Engineer: The target is a DUF5666 domain-containing protein from Alphaproteobacteria.

Target sequence: MRFALALVATAAALSLPALAQTTGSYTWTGYGSGGGVGGSTNCSSYKMKIDVTVSGTAVKGLFQQQGRPQRHFEATADANGAFRTKAQVGDGGVMDVKGTINASTAGVVLDGYCKFDAKLKKI

Starting nanobody, numbered sequentially: EVQLVESGGGLVQPGRSLTLSCAASGSISSIYVMGWYRQAPGKQRELVAAIPDVHPKYADSVKGRFTISRDNAKNSIYLQMNSLRPEDTALYYCARWYPGDIENYYWGQGTQVTVSS

The two are predicted to dock like this:
């Protein structure tokens, strides 16, 4: 009796998803300034450091206002490099997070009372 | 430190209205943002409405139905909730924070709103 070896058919459809699913880990970094529709005039005086690290489809974000705790988000990127999640912030607060990872840039929005819209560069 | 006390929650039928109140024990001067967050069972706390001095901000799901107002003389804010839906069922928290600060919020203990037939 022989078990037939099943040939694993390699899918050739890895062109665009493979950019978001490389074997390594890659990081984009930058700053977002506060703003937003109907926001306080004080939002623009706040800045946030944002780092996004991608490994395969896994997205990990770090963000921090100067002198405050570092915060995190985790997401899974889709085939276009887009992701959505939520991030916990101080004392049970939550921000909505969405972004898009491209080869050299990433866009990330953290949306709370102030909206932090950041364009990040790959390092 | 400031203490925040919510009131006005209750059980109501869909389509009805409620007014929530939040009284603060300390100043809610114009340098602070006041607002309402809610937390439904099994979900994370989310912003409902916020009011600095002039331009209120609302979650998309409540625009046109909810109105936030502020009375600095009474150290209070209010949330008028019209056309209530079962999806509005949540524990509603009053909050005070400094604009742009994502870390240092003061919270009330919450008031329950239940929308059910």

Analyst: All structures and outcomes here are computed predictions, not experimental measurements.

Engineer: Is the binder mutant with aspartate in place of Glu103 affinity-enhancing, affinity-reducing or neutral?

Analyst: Affinity-reducing, as predicted. This CDR3 residue keeps its salt bridge to target Arg71 but stops packing against Arg68, Pro69 and Arg71, so charge alone seems insufficient.

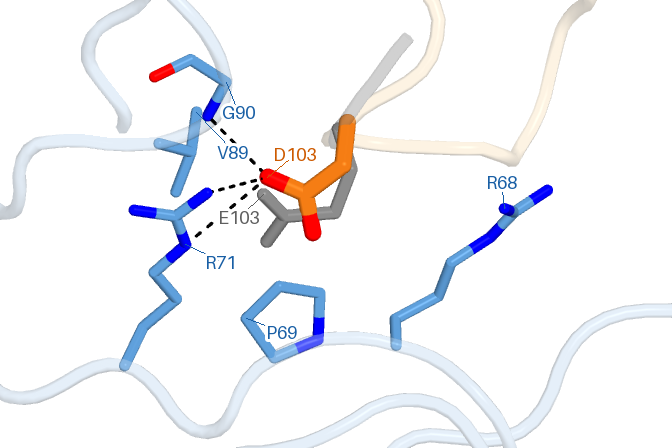
Aspartate (orange) in place of Glu103 (gray), with target residues including Arg68, Pro69 and Arg71 in blue. Dashes in these pictures mark polar contacts in a single prediction; the description keeps to bonds found in a majority of the models.

Engineer: Will the target be bound less tightly with leucine in place of Tyr105?

Analyst: Yes, far less tightly in the prediction, with no reliable pose. The CDR3 tyrosine only grazes target Asp91, so its contacts don't explain the loss.

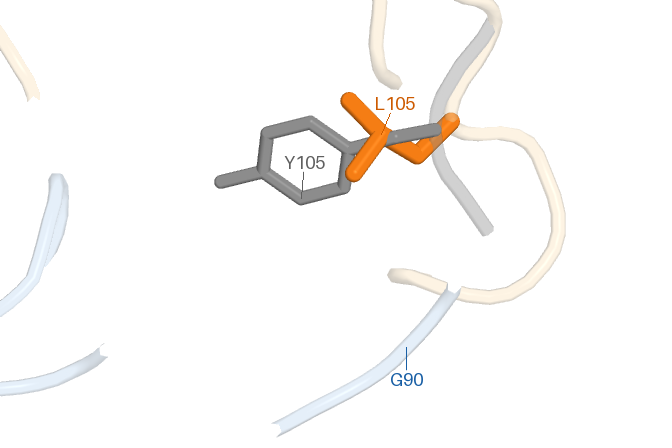
Leucine in place of Tyr105, overlaid near target Gly90.

Engineer: Does combining leucine in place of Pro52, aspartate in place of Tyr98 and phenylalanine in place of Tyr105 leave binding intact?

Analyst: Yes, and predicted binding improves greatly, so all three carry forward. In CDR2, Leu52 rests against target Thr41 and Tyr113, where proline only brushed Tyr113. Binder Phe105 lies against target Asp91 and Gly93, its backbone hydrogen-bonding to Asp91, while Asp98 largely gives up target Tyr46. The added packing may outweigh the losses, but no edit can be credited alone.

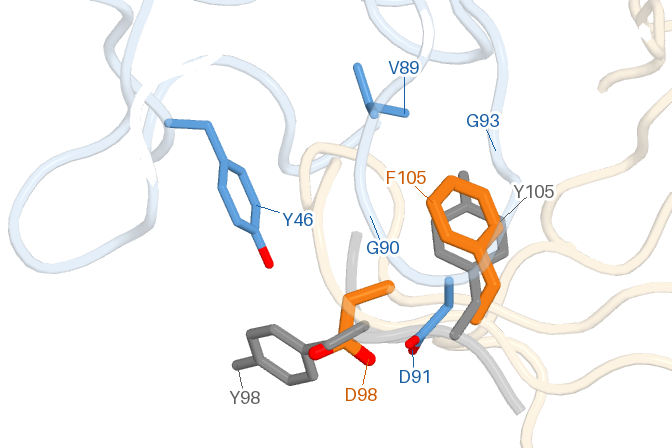
Phenylalanine in place of Tyr105 and aspartate in place of Tyr98, with target Tyr46, Asp91 and Gly93.

Engineer: Should glycine in place of Asp53 be avoided?

Analyst: Yes, predicted binding drops sharply and the pose becomes uncertain. Asp53 has no stable target contact to explain this; glycine may loosen CDR2.

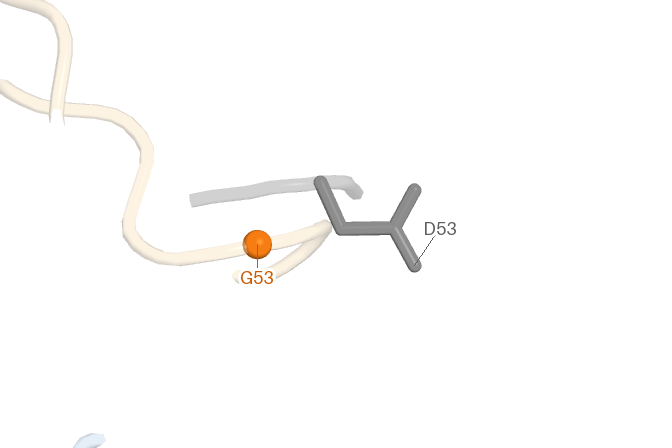
Glycine in place of binder Asp53.

Engineer: Is binding enhanced by phenylalanine in place of Asp98?

Analyst: Yes, predicted binding is enhanced, and this becomes the best design so far. The ring restores CDR3 packing against target Tyr46, plausibly a good aromatic match, and binder His55 gains contact with target Gly36.

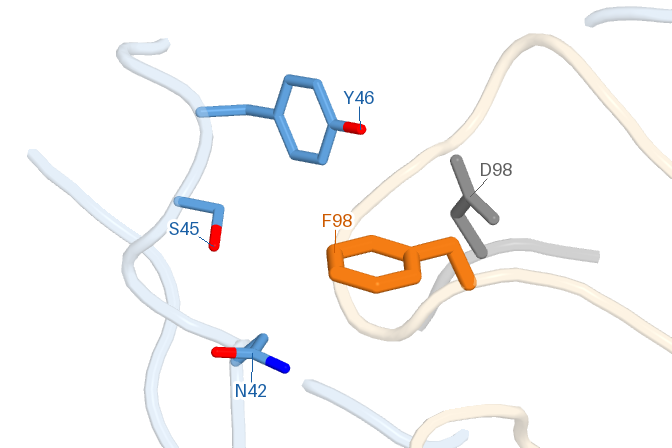
Phenylalanine in place of Asp98, with target Asn42, Ser45 and Tyr46.

Engineer: How would you classify isoleucine in place of Asp101?

Analyst: As strongly affinity-reducing in the model, with no dependable pose. Asp101 in CDR3 touches target Tyr46 and forms a salt bridge with Arg68, which isoleucine cannot make.

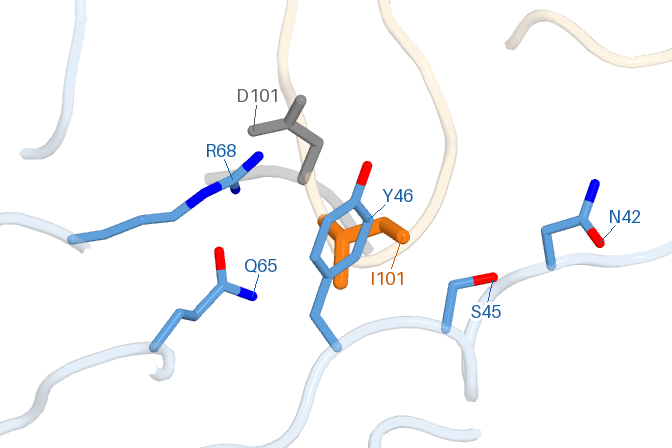
Isoleucine in place of Asp101, overlaid near target Tyr46 and Arg68.

Engineer: Will binding be less tight with threonine in place of Ile102?

Analyst: No, it is predicted to be tighter, and the edit stays. This CDR3 position keeps target Phe63 and Val89, leaves Met48, Gln65, Gly90 and Met95, and gains packing and a backbone hydrogen bond with Arg71. Framework Tyr37 now bonds to target Val94's backbone, while binder Phe98 leaves target Tyr46. The smaller side chain may let the loop reseat.

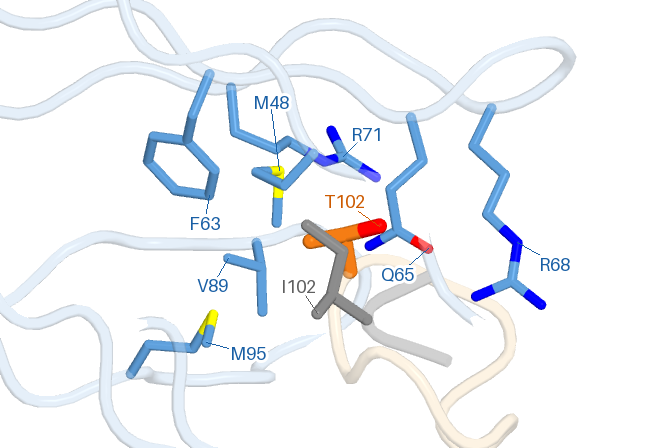
Threonine in place of Ile102, with target Phe63, Arg71 and Val89.

Engineer: Does binding survive alanine in place of Ile51, proline in place of Gly100 and serine in place of Phe105?

Analyst: No, modelled binding is severely impaired, and no credible pose emerges. Ile51 only skims target Tyr113, but Gly100's backbone bonds to target Gln65, and Phe105 covers target Val89, Asp91 and Gly93. Stiffening the loop or removing the ring could each hurt.

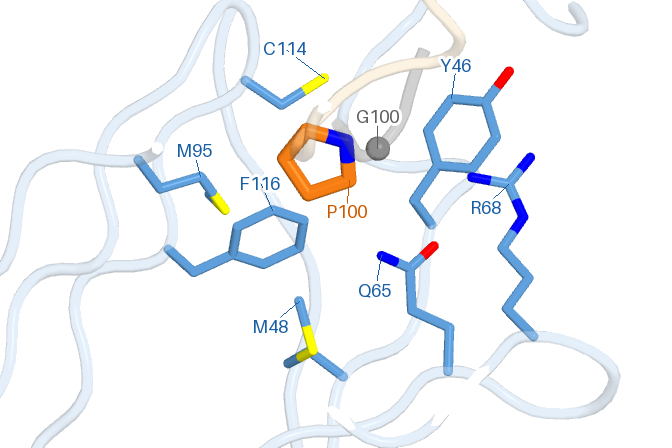
Proline in place of Gly100, overlaid near target Tyr46 and Gln65.

Engineer: Should methionine in place of Phe105 be avoided?

Analyst: Yes, expected binding falls steeply. The binder sits differently, and methionine finds no lasting contact. The target's Val89 to Gly93 stretch may suit a flat ring better than a flexible chain.

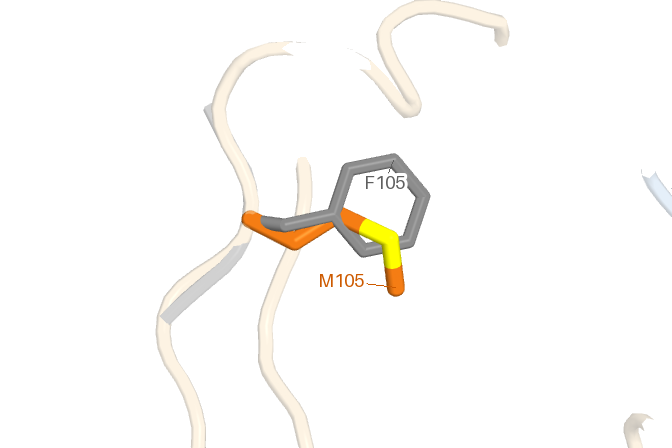
Methionine in place of binder Phe105.

Engineer: Does phenylalanine in place of Glu103 enhance binding?

Analyst: No, predicted binding is diminished. The ring lies against target Arg68, Pro69 and Arg71 but forfeits the salt bridge that glutamate now makes with Arg68. The pose shifts, and binder Tyr37 and Arg45 lose hydrogen bonds. Packing alone seems insufficient too.

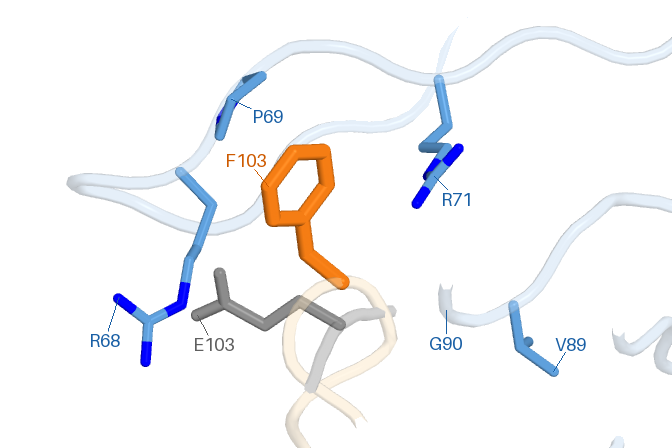
Phenylalanine in place of Glu103, with target Arg68, Pro69 and Arg71.

Engineer: How would you classify serine in place of Ala50?

Analyst: Affinity-reducing, by prediction. Ala50 in CDR2 sits against target Tyr113; serine holds no stable contact, and the pose changes. A hydroxyl may suit that aromatic neighbour less well.

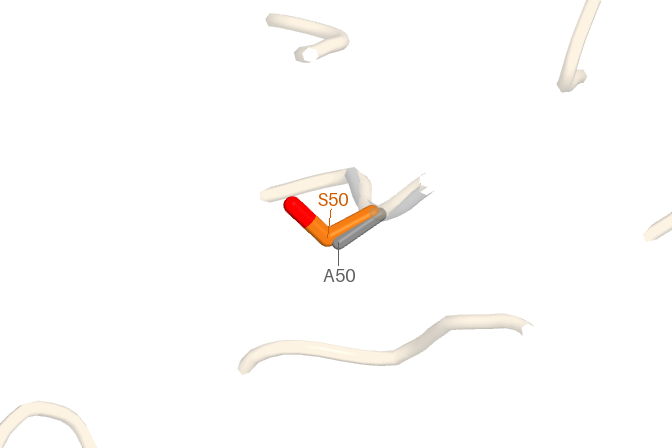
Serine in place of binder Ala50.

Engineer: Is the target held less tightly with methionine in place of Lys57, valine in place of Thr102 and histidine in place of Phe105?

Analyst: Yes, far less tightly as modelled, without a trustworthy pose. Methionine cannot reproduce the bonds from CDR2's Lys57 to target Asp111 and the Gly112 and Tyr113 backbone. The other edits both alter packing partners of target Val89, so the cause isn't isolated.

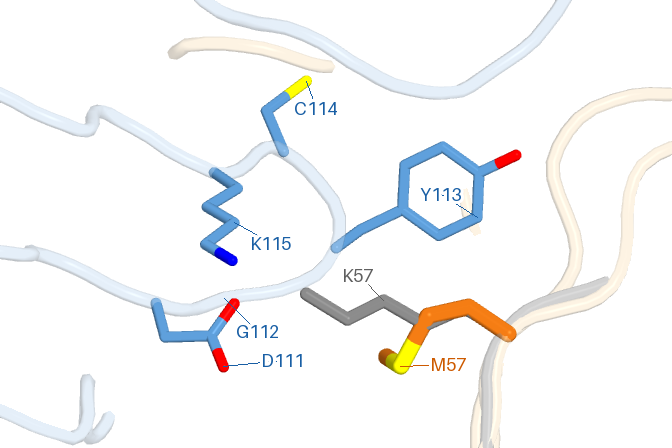
Methionine in place of Lys57, overlaid near target Asp111, Gly112 and Tyr113.

Engineer: Does aspartate in place of Phe98 leave binding intact?

Analyst: Yes, predicted binding is essentially untouched, and Phe98 stays. Either residue merely brushes target Arg68. The ring's earlier advantage probably faded when it left target Tyr46 with the Thr102 edit.

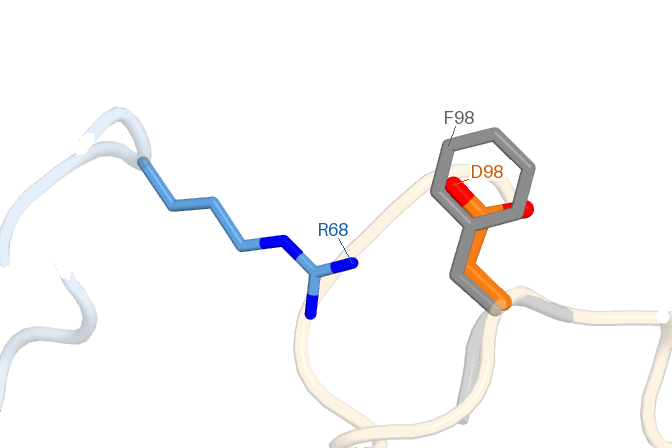
Aspartate in place of Phe98, with target Arg68.

Engineer: Should serine in place of Gly100 be avoided?

Analyst: Yes, computed binding drops. Serine still bonds to target Gln65 and adds contact with Tyr46, but binder Lys57 and Pro99 lose hydrogen bonds to target Tyr113 and Arg68, respectively. Making room for a side chain may disturb these contacts.

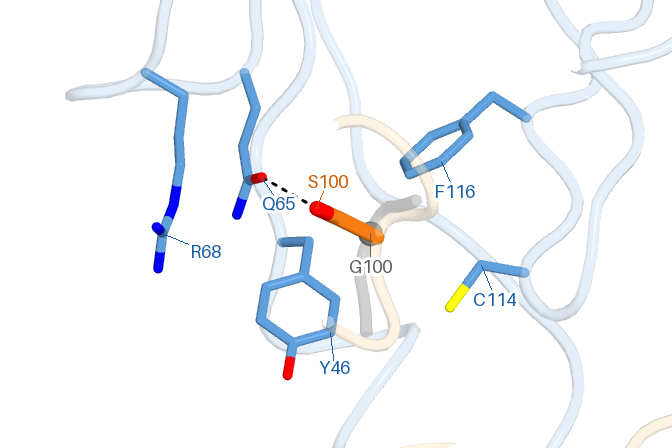
Serine in place of Gly100, with target Tyr46, Gln65 and Arg68.

Engineer: Is binding enhanced by leucine in place of Lys57, histidine in place of Gly100 and tyrosine in place of Thr102?

Analyst: No, it is greatly diminished in the prediction, with no reliable placement. Leucine removes the charge facing target Asp111, and the two rings may crowd target Gln65 and Val89. Their effects can't be separated.

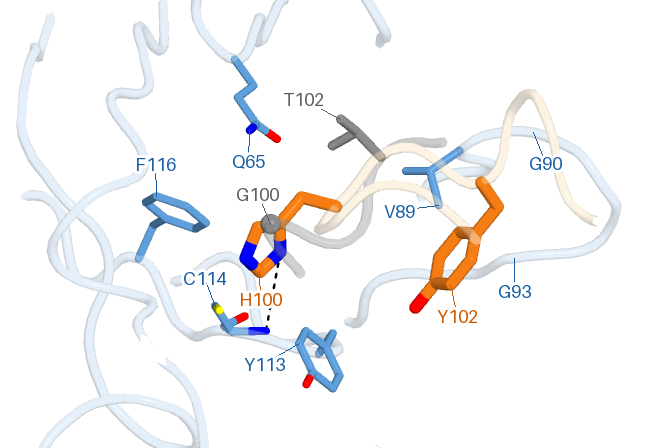
Histidine in place of Gly100 and tyrosine in place of Thr102, with target Gln65, Val89 and Tyr113.

Engineer: How would you classify methionine in place of Pro56?

Analyst: As strongly reducing predicted affinity. The pose changes, and methionine has no lasting contact. Proline's marginal touch on target Tyr113 hardly explains that; its rigidity may shape CDR2.

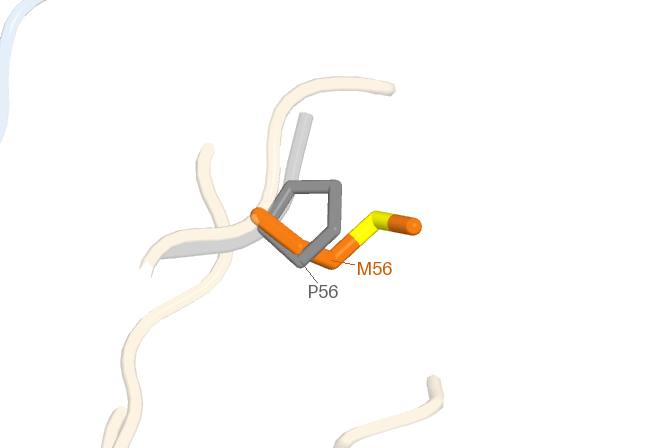
Methionine in place of binder Pro56.

Engineer: Will binding be less tight with lysine in place of Ala50?

Analyst: Yes, it is expected to be much weaker. The binder docks differently, and this position loses target Tyr113. A long, charged chain probably fits poorly where a methyl group sits.

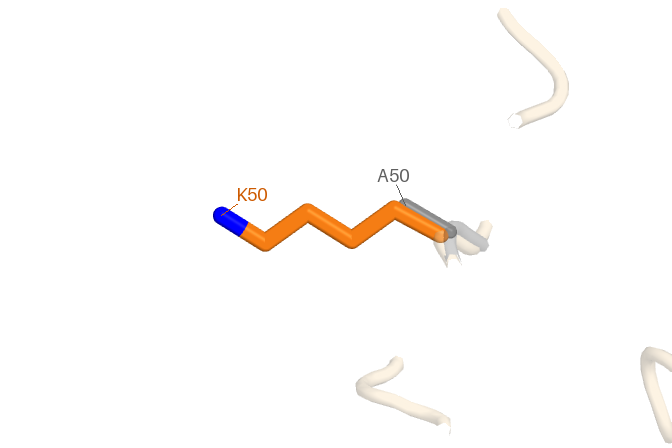
Lysine in place of binder Ala50.

Engineer: Does binding stay intact with glutamine in place of Ile51, threonine in place of Pro99 and glutamate in place of Asp101?

Analyst: No, predicted binding suffers badly, and the pose is unresolved. In the best design so far, Pro99 rests on target Tyr46, and Asp101 now bonds to the backbone of target Tyr113 and Cys114. Both may need precise geometry, though the Ile51 edit could also contribute.

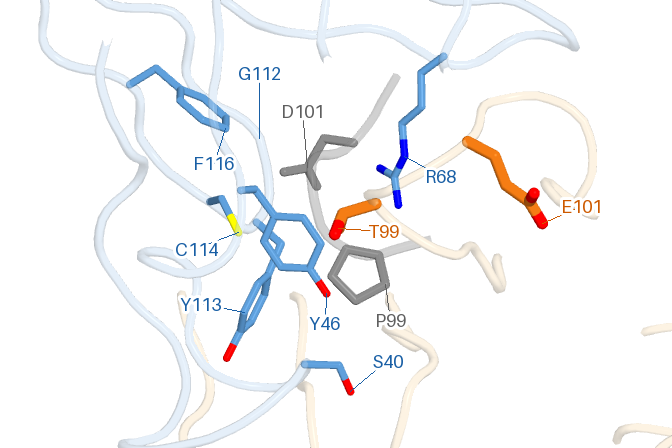
Glutamate in place of Asp101 and threonine in place of Pro99, overlaid near target Tyr46, Tyr113 and Cys114.

Engineer: Should threonine in place of Glu103 be avoided?

Analyst: Yes, modelled binding drops heavily, with no convincing pose. Threonine lacks the charge, and probably the reach, that glutamate brings to target Arg68 and Pro69.

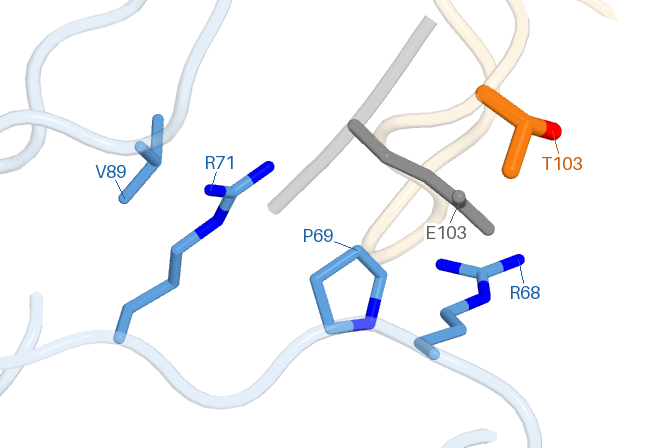
Threonine in place of Glu103, overlaid near target Arg68, Pro69 and Arg71.

Engineer: Which design is best overall?

Analyst: The one with leucine in place of Pro52, phenylalanine in place of Tyr98, threonine in place of Ile102 and phenylalanine in place of Tyr105. Its predicted binding is far better than the starting design's, with a confidently modelled interface.

Final sequence: EVQLVESGGGLVQPGRSLTLSCAASGSISSIYVMGWYRQAPGKQRELVAAILDVHPKYADSVKGRFTISRDNAKNSIYLQMNSLRPEDTALYYCARWFPGDTENFYWGQGTQVTVSS

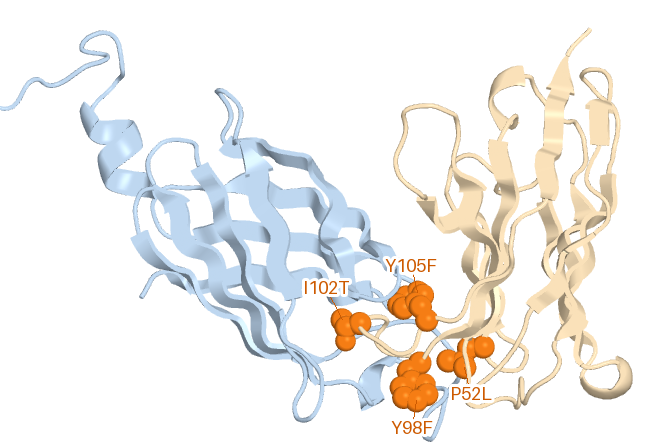
The final complex, with the target pale blue, the binder pale orange and changed side chains as orange spheres.

Engineer: What does this target want from a binder?

Analyst: The predictions favor surrounding target Tyr113 with a small, nonpolar Ala50 and a hydrophobic Leu52, while binder Lys57 pairs with target Asp111. Support for Leu52 and Lys57 comes only from contacts and combined edits.

In CDR3, they favor glycine at 100, aspartate at 101 for polar bonds, a compact threonine at 102 beside target Phe63 and Val89, a long acidic glutamate at 103 facing target Arg68, and phenylalanine's ring at 105 over target Asp91 and Gly93. Position 98 ends up accepting either phenylalanine or aspartate.

They disfavor polar or bulky residues at binder position 50, shortening or neutralizing Glu103, and aliphatic chains at 105. They also favor keeping binder Asp53 and Pro56, which appear to matter despite having little contact with the target.